# A minibinder against an Xcc1710-like domain

The target was an Xcc1710-like domain-containing protein from Alphaproteobacteria: MTIALRRDEAGSGPIVERIEGGGFRTQEHYFADGVMLTPRRAETWAGTHDAAMLDRAAIGQLLAIWGEGLPEFIVLGTGSTQIFPSGALRRALESEGIGLEIMDSRAAARAWSVLRAEDREIAALLLPLA

The starting design was a minibinder of 64 residues: EEKYEAAVVLYYDEDRNYYRANIAIWKIIDDDDEELVGRIQAFSEDDFSDESIKEAVREFLEAQ

Computed backbone of the complex, before any changes:
């Protein structure tokens, strides 16, 4: 078996480097109440911690920091356990051509680190683990 | 004993006819705390198995 390994270089944009105290640490900041992530920035989440209460308006906050265009899909970290948001939210995003990947926030933070290695045009909302 | 978890995304590069694995390696510090210790890419002419992924992670950790 022929496997070549390459250490991935530090990329641009925020990477989740640590999960601690129910929150998320990026290169520059700690987000105790959750975080919105794009390829270019990380911003504090100030909305509901209950994924079942998320609606399209709440996701509008993430899209507002995205800039021009739309993400390919959104990684939604639903807190300490996987919680499916409303069907209305999923349908609204699908009608706009935006995918939605749902998982608990620990899995989502880990996924973000891997997905950004491919420079995918994706966004994430990570709800806190507490 | 130190515990690690790996997040893995597998991809087939049609332009180069190789499989690629993007791997993020996380050190588990306790129930509420974990940290990213590295990201690596692995390339293979064959599809990856769980064992080949584990070997790649092991090589990375041993080189630290």
């Amino acid at each position: 078996m022929t496997i070549a390994l390459r250490r991935d270089e530090a990329g641009s944009g925020p990477i989740v480097e640590r999960i601690e105290g129910g929150g998320f640490r990026t290169q520059e900041h700690y987000f105790a109440d959750g975080v919105m992530l794009t390829p270019r920035r990380a911003e504090t989440w100030a909305g509901t911690h209950d994924a079942a209460m998320l609606d399209r308006a709440a996701i509008g906050q993430l899209l507002a920091i995205w800039g021009e265009g739309l993400p390919e899909f959104i990684v939604l970290g639903t807190g300490s356990t996987q919680i499916f948001p409303s069907g209305a939210l999923r349908r609204a995003l699908e009608s706009e051509g935006i995918g939605l990947e749902i998982m608990d926030s620990r899995a989502a933070a880990r996924a973000w680190s891997v997905l950004r290695a491919e420079d995918r045009e994706i966004a994430a909302l990570l709800l806190p683990l507490a | 004993e130190e515990k690690y978890e790996a997040a893995v995304v597998l991809y087939y590069d049609e332009d180069r006819n190789y499989y690629r694995a993007n791997i993020a390696i996380w050190k588990i510090i306790d129930d509420d705390d974990e940290e990213l210790v590295g990201r690596i890419q692995a390339f293979s002419e064959d599809d990856f198995s769980d064992e080949s992924i584990k070997e790649a992670v092991r090589e990375f950790l041993e080189a630290q």

The site took in the target's N-terminal strand, a second strand from Glu17 to Glu20, and a helical face from Arg106 to Glu118. The binder's third strand paired with both target strands, while side chains from its first and second strands met the helix. All structures and binding outcomes here were computed predictions, not measurements.

Each variant was made from the best design so far, the baseline, and compared with it.

## The binder's sheet and the target's helix

The N22T/F60W variant, set against the starting design, was predicted to be a stronger binder and became the baseline. On the binder's second strand, Thr22 kept the hydrogen bond that asparagine had made to target Glu118 and added packing against Val114, plausibly because threonine offers a methyl group beside its hydroxyl. In the binder's helix, Phe60 had rested on target Arg7, whereas Trp60 only grazed Leu5. This variant could not separate the two effects.

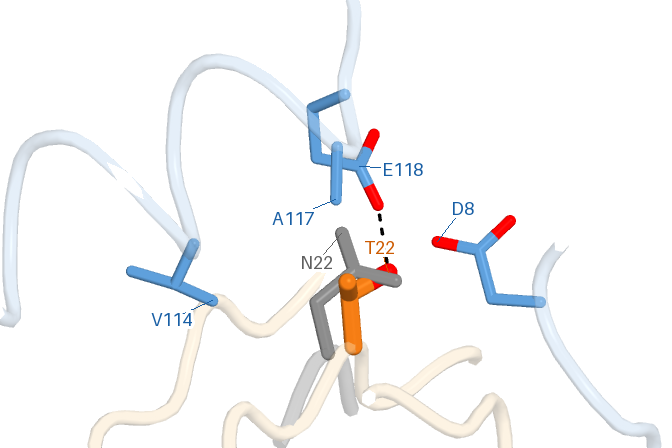
N22T is shown with the old side chain in gray, the new one in orange, and target Asp8, Val114, Ala117 and Glu118 in blue. Each close-up shows one of several predicted models, with close polar atoms joined by dashes; a bond that most other predictions lack is treated as absent in the text.

V9L/R39V improved predicted affinity, and both substitutions were carried forward. On the first strand, Leu9 met the same target residues as valine had, Val114, Leu115 and Glu118, perhaps filling the space better. On the third, Val39 gave up arginine's contacts with target Ile15 and Ser113 and only brushed Ala117. Binder Trp26 and Gln41 gained hydrogen bonds to target Ser113 and Glu118, respectively, so some of the benefit may have been indirect.

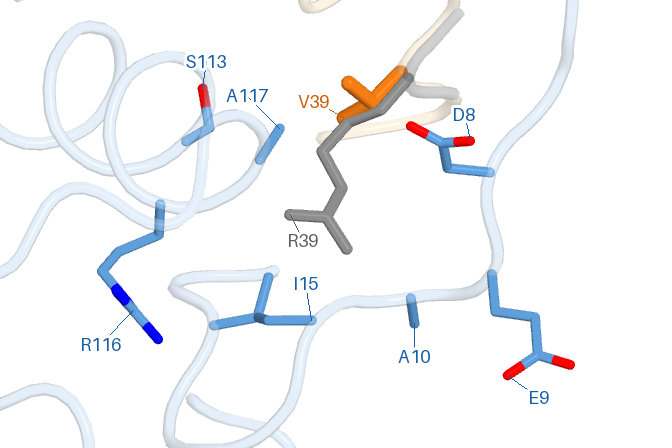
R39V is shown near target Asp8, Ile15, Ser113 and Ala117.

The modelled interface for D31I/L36K was likely worse than that of the baseline, and the pair was dropped. In a binder loop, Ile31 lost aspartate's backbone hydrogen bond to target Arg106. On the third strand, Lys36 still paired with the backbone of target Glu17 but lacked leucine's packing against Glu17 and Ser113. Binder Trp26 also lost its hydrogen bond to target Ser113. Any of these losses could have contributed.

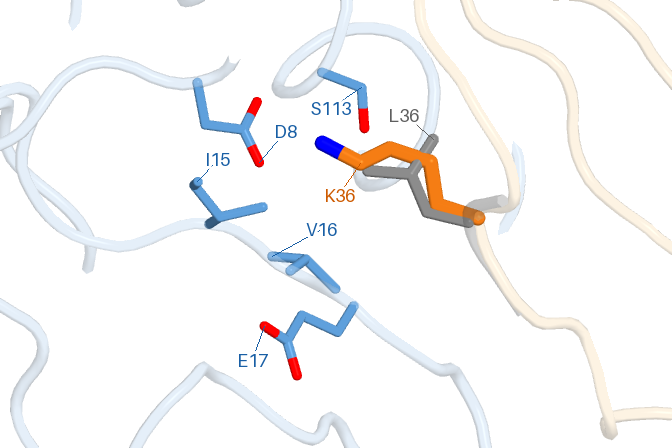
L36K is shown beside target Ile15, Val16, Glu17 and Ser113.

The A6L variant was a stronger binder in the predictions and became the new baseline. Neither alanine nor leucine at this first-strand position made steady contact with the target. Elsewhere, binder Glu5 gained a salt bridge to target Arg110, and binder Trp26 reached target Arg18. Binder Asp33 gained a hydrogen bond to the backbone of target Gly21 and no longer brought its charge close to Glu20. Leucine may have adjusted the binder's own packing and so repositioned these side chains.

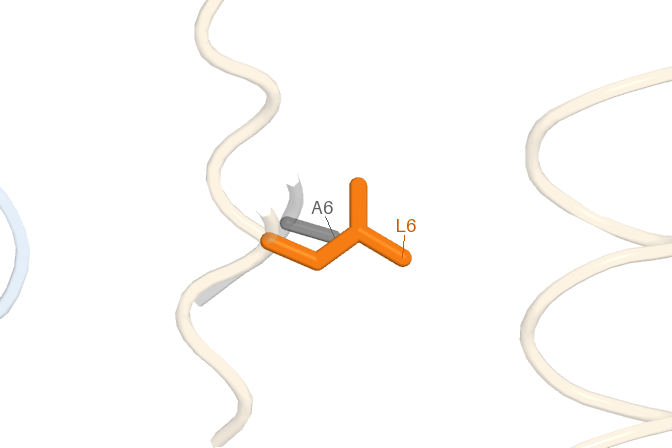
A6L is shown with no target residue close enough to be drawn.

## Along the binder's third strand

A42V/E45A left predicted affinity about as it was and was not kept. Like the alanine before it, binder Val42 only skimmed the target's N-terminal residues, and Ala45, in the following loop, lost glutamate's faint contact with target Thr2. Neither side chain appeared to contribute much.

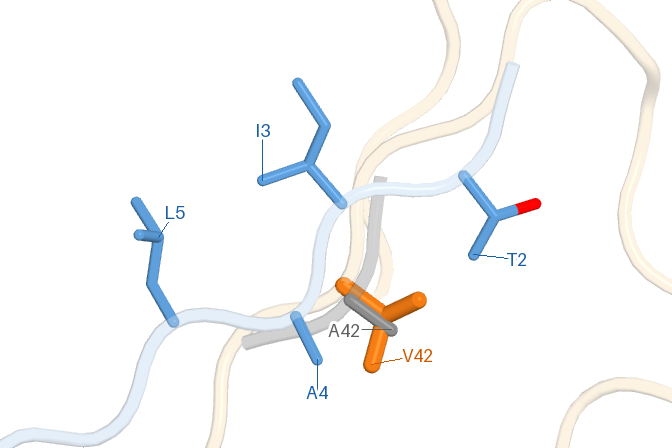
A42V is shown alongside target Thr2, Ile3, Ala4 and Leu5.

For E34A/V39A, the computed interface was likely poorer than the baseline's, so the baseline stood. Binder Glu34 had lain against target Ile19 and Arg106 and formed salt bridges with Arg106 and Arg110; alanine retained only the backbone pairing with Ile19. Binder Val39, which in this baseline paired with the backbone of target Asp8, gave way to an alanine making only glancing contacts. Either truncation could have been costly.

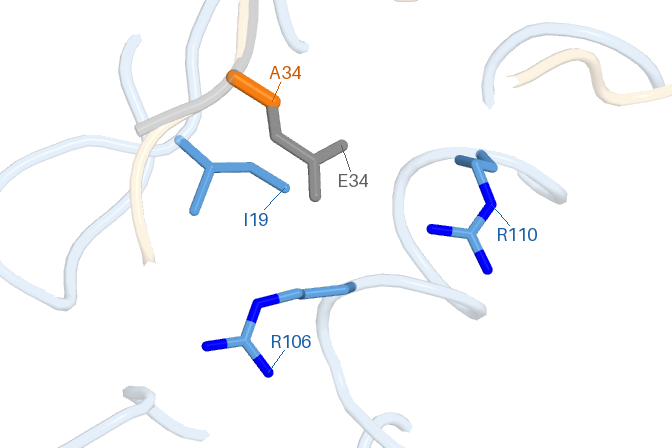
E34A is shown with target Ile19, Arg106 and Arg110.

The E34Y/Q41K variant was predicted to bind about as well as the baseline and was not adopted. Binder Tyr34 lost the salt bridges but still lay against target Ile19 and Arg106. Binder Lys41 exchanged glutamine's side-chain hydrogen bonds to target Arg6 and Glu118 for salt bridges with Asp8 and Glu118. Packing may have sufficed at position 34, or the lysine may have offset a loss there.

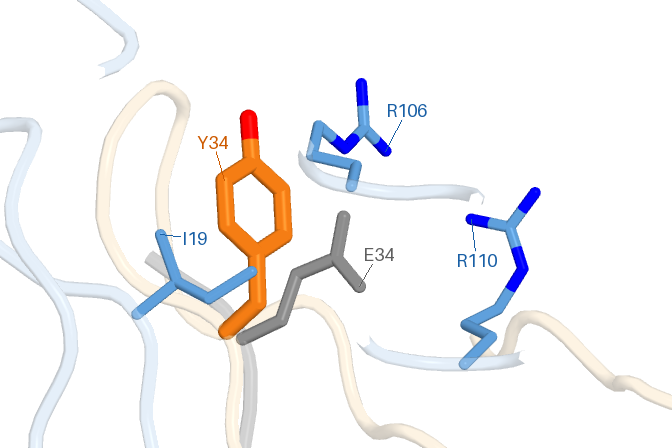
E34Y is shown beside target Ile19, Arg106 and Arg110.

T22N/E34H weakened predicted affinity and was discarded. Returning binder position 22 to asparagine removed its contact with target Val114. Binder His34, much like tyrosine, kept the packing against target Ile19 and Arg106 without the salt bridges. Binder Glu5 and Asp32 also lost their salt bridges to the target's helix, leaving several possible causes.

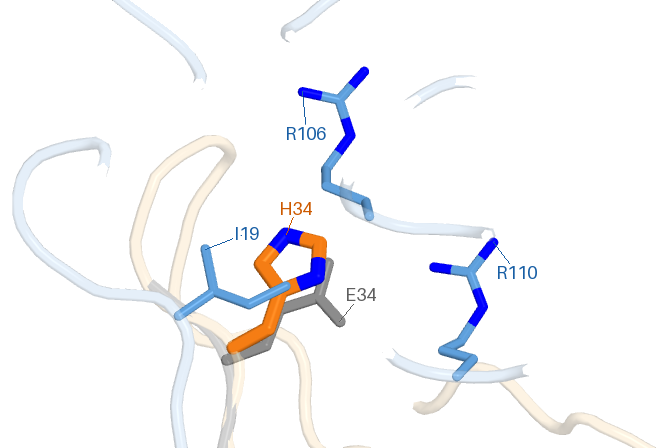
E34H is shown near target Ile19, Arg106 and Arg110.

The predicted interface for V39P/S44A was likely worse than that of the baseline, which stayed in place. Binder Pro39 settled against target Ala117 but lost the backbone bonds to Asp8, consistent with proline having no amide hydrogen to donate. At the strand's end, binder Ala44 lost serine's backbone pairing with target Thr2 and most of its contact with Met1. Looser strand pairing at either position was a plausible explanation.

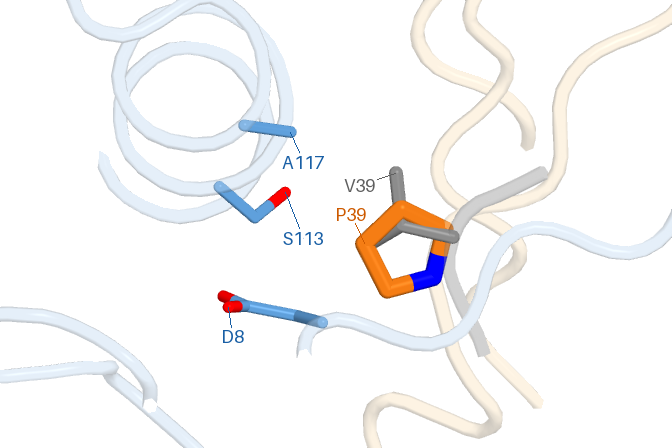
V39P is shown with target Asp8, Ser113 and Ala117.

The Q41V/F43I variant was modelled as a roughly equivalent binder and was not retained. The backbone partner of binder residue 41 moved from target Arg6 to Ala4, and that of residue 43 from target Ile3 and Ala4 to Thr2. Glutamine's side-chain hydrogen bonds disappeared. The strands seemed to have found another register, which may have compensated.

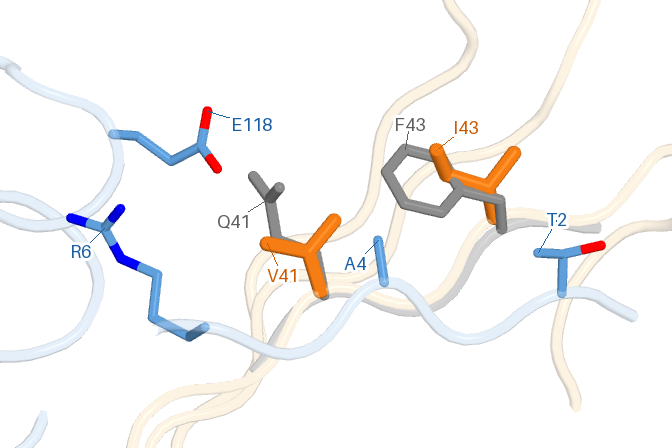
Q41V/F43I is shown with target Thr2, Ala4, Arg6 and Glu118.

## Around the target's charged side chains

E5Q/E34Q left expected affinity essentially unchanged, so both glutamates stayed. The binder's new glutamines preserved the packing, Gln5 against target Arg110 and Gln34 against target Ile19 and Arg106, and the latter also hydrogen-bonded to Arg110. This suggested that the salt bridges were dispensable when similarly sized polar side chains held those contacts.

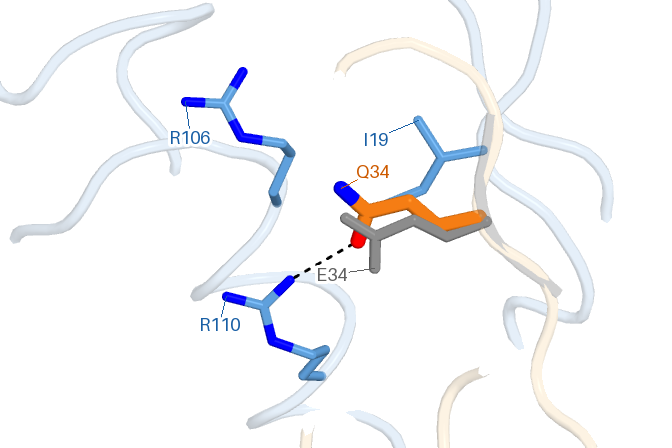
E34Q is shown among target Ile19, Arg106 and Arg110.

The modelled interface for D33L was likely on a par with the baseline's, and the substitution was set aside. At the start of the third strand, binder Asp33 had formed a salt bridge with target Arg18 and a hydrogen bond to Gly21. Leucine instead leaned on target Arg18 and Glu20, apparently an even trade of polar bonds for packing.

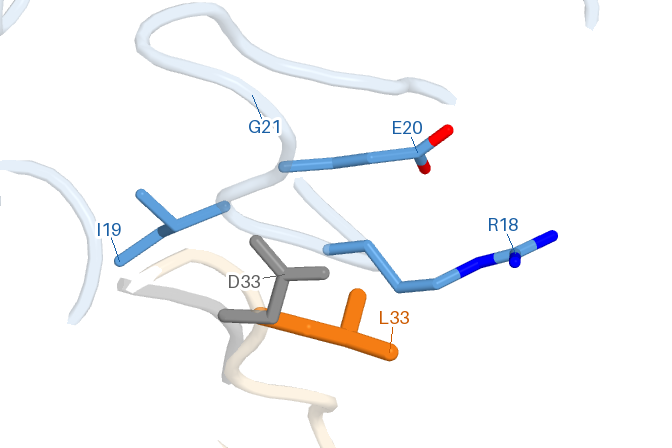
D33L is shown beside target Arg18, Ile19, Glu20 and Gly21.

The R20H/D32L variant was predicted to be about equivalent to the baseline and went no further. On the binder's second strand, His20 lost arginine's salt bridge to target Glu118. In the loop, binder Leu32 left target Arg106, bonded to the backbone of Gly21 and Gly22, and nestled against those glycines and Leu129. A gain may have balanced a loss, or neither may have mattered much.

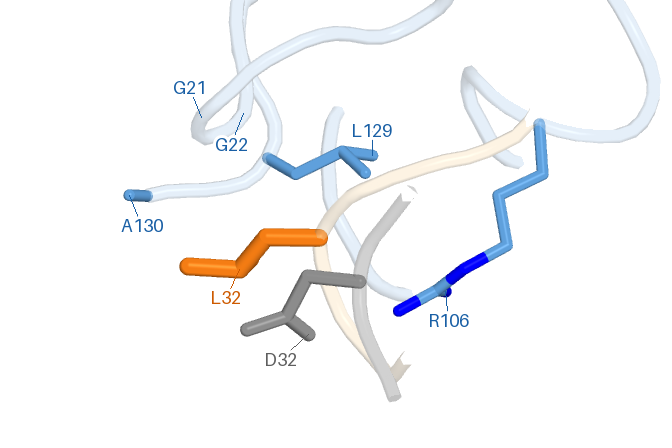
D32L is shown with target Gly21, Gly22, Arg106 and Leu129.

T22N on its own lowered predicted affinity, so threonine remained. Binder Asn22 still hydrogen-bonded to target Glu118 but no longer reached Val114, and binder Leu9 and Gln41 lost their contacts with that glutamate. This variant isolated the preference for threonine, probably reflecting its fit where a hydrophobic patch met a charge. It also meant that histidine need not have caused the decline with T22N/E34H.

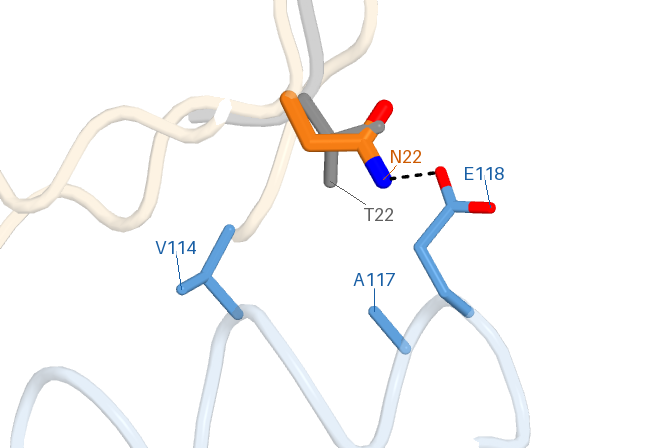
T22N is shown near target Val114, Ala117 and Glu118.

## The loop by the target's N-terminus

For D46F, the computed interface was likely equal to that of the baseline, which was retained. Binder Asp46 had only brushed target Met1, and phenylalanine found no steady partner. The larger hydrophobic side chain seemed to have nothing to cover there.

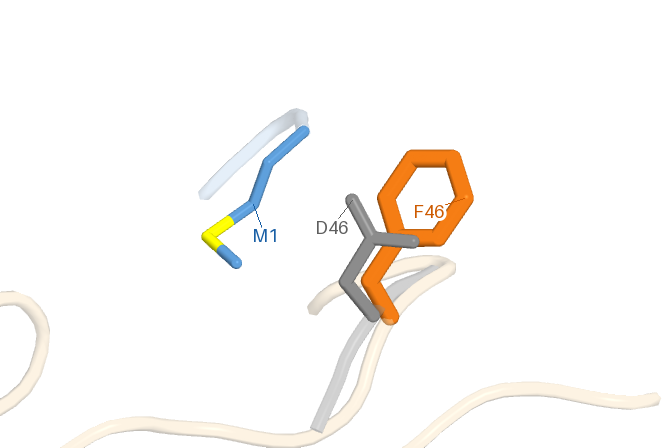
D46F is shown with target Met1.

The E45D variant was also an equivalent binder in the predictions and was not kept. Shortening this binder side chain removed a faint contact with target Thr2, in keeping with a peripheral position where alanine had also been tolerated.

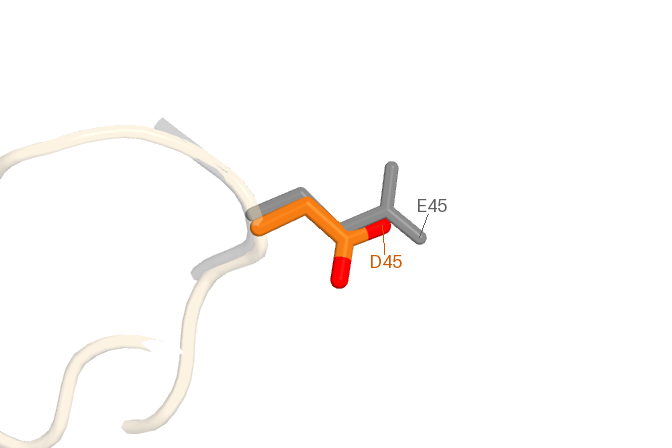
E45D is shown with no target residue near enough to appear.

## The interface as a whole

The best design carried A6L/V9L/N22T/R39V/F60W: EEKYELAVLLYYDEDRNYYRATIAIWKIIDDDDEELVGVIQAFSEDDFSDESIKEAVREWLEAQ

It was predicted to bind far better than the starting design, and its interface was modelled with confidence.

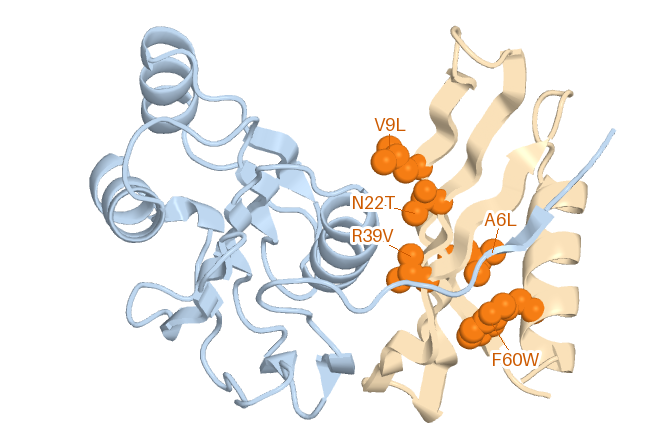
The whole final complex is shown with the target in pale blue, the binder in pale orange, and side chains that differ from the start as orange spheres.

So what did this target want? The predictions favored a binder strand that paired with target Ile19 and Glu17 through positions 34 and 36, and with the target's N-terminal stretch through positions 39, 41, 43 and 44. Against the helix, they favored binder Thr22, combining packing with a hydrogen bond, alongside hydrophobic Ala7, Leu9 and Ala24 around target Val114. Binder Trp26 spanned the target's strand and helix, though it was never varied. Away from direct contact, leucine was preferred to alanine at binder position 6.

At binder position 34, a side chain large enough to reach target Ile19 and Arg106 appeared more useful than charge, while positions 33, 45 and 46 tolerated the changes tried. The predictions argued against asparagine at binder position 22. Less certainly, because these came in pairs, they disfavored isoleucine at 31, lysine at 36, alanine at 34 or 44, and alanine or proline at 39, each of which gave up packing or backbone hydrogen bonds.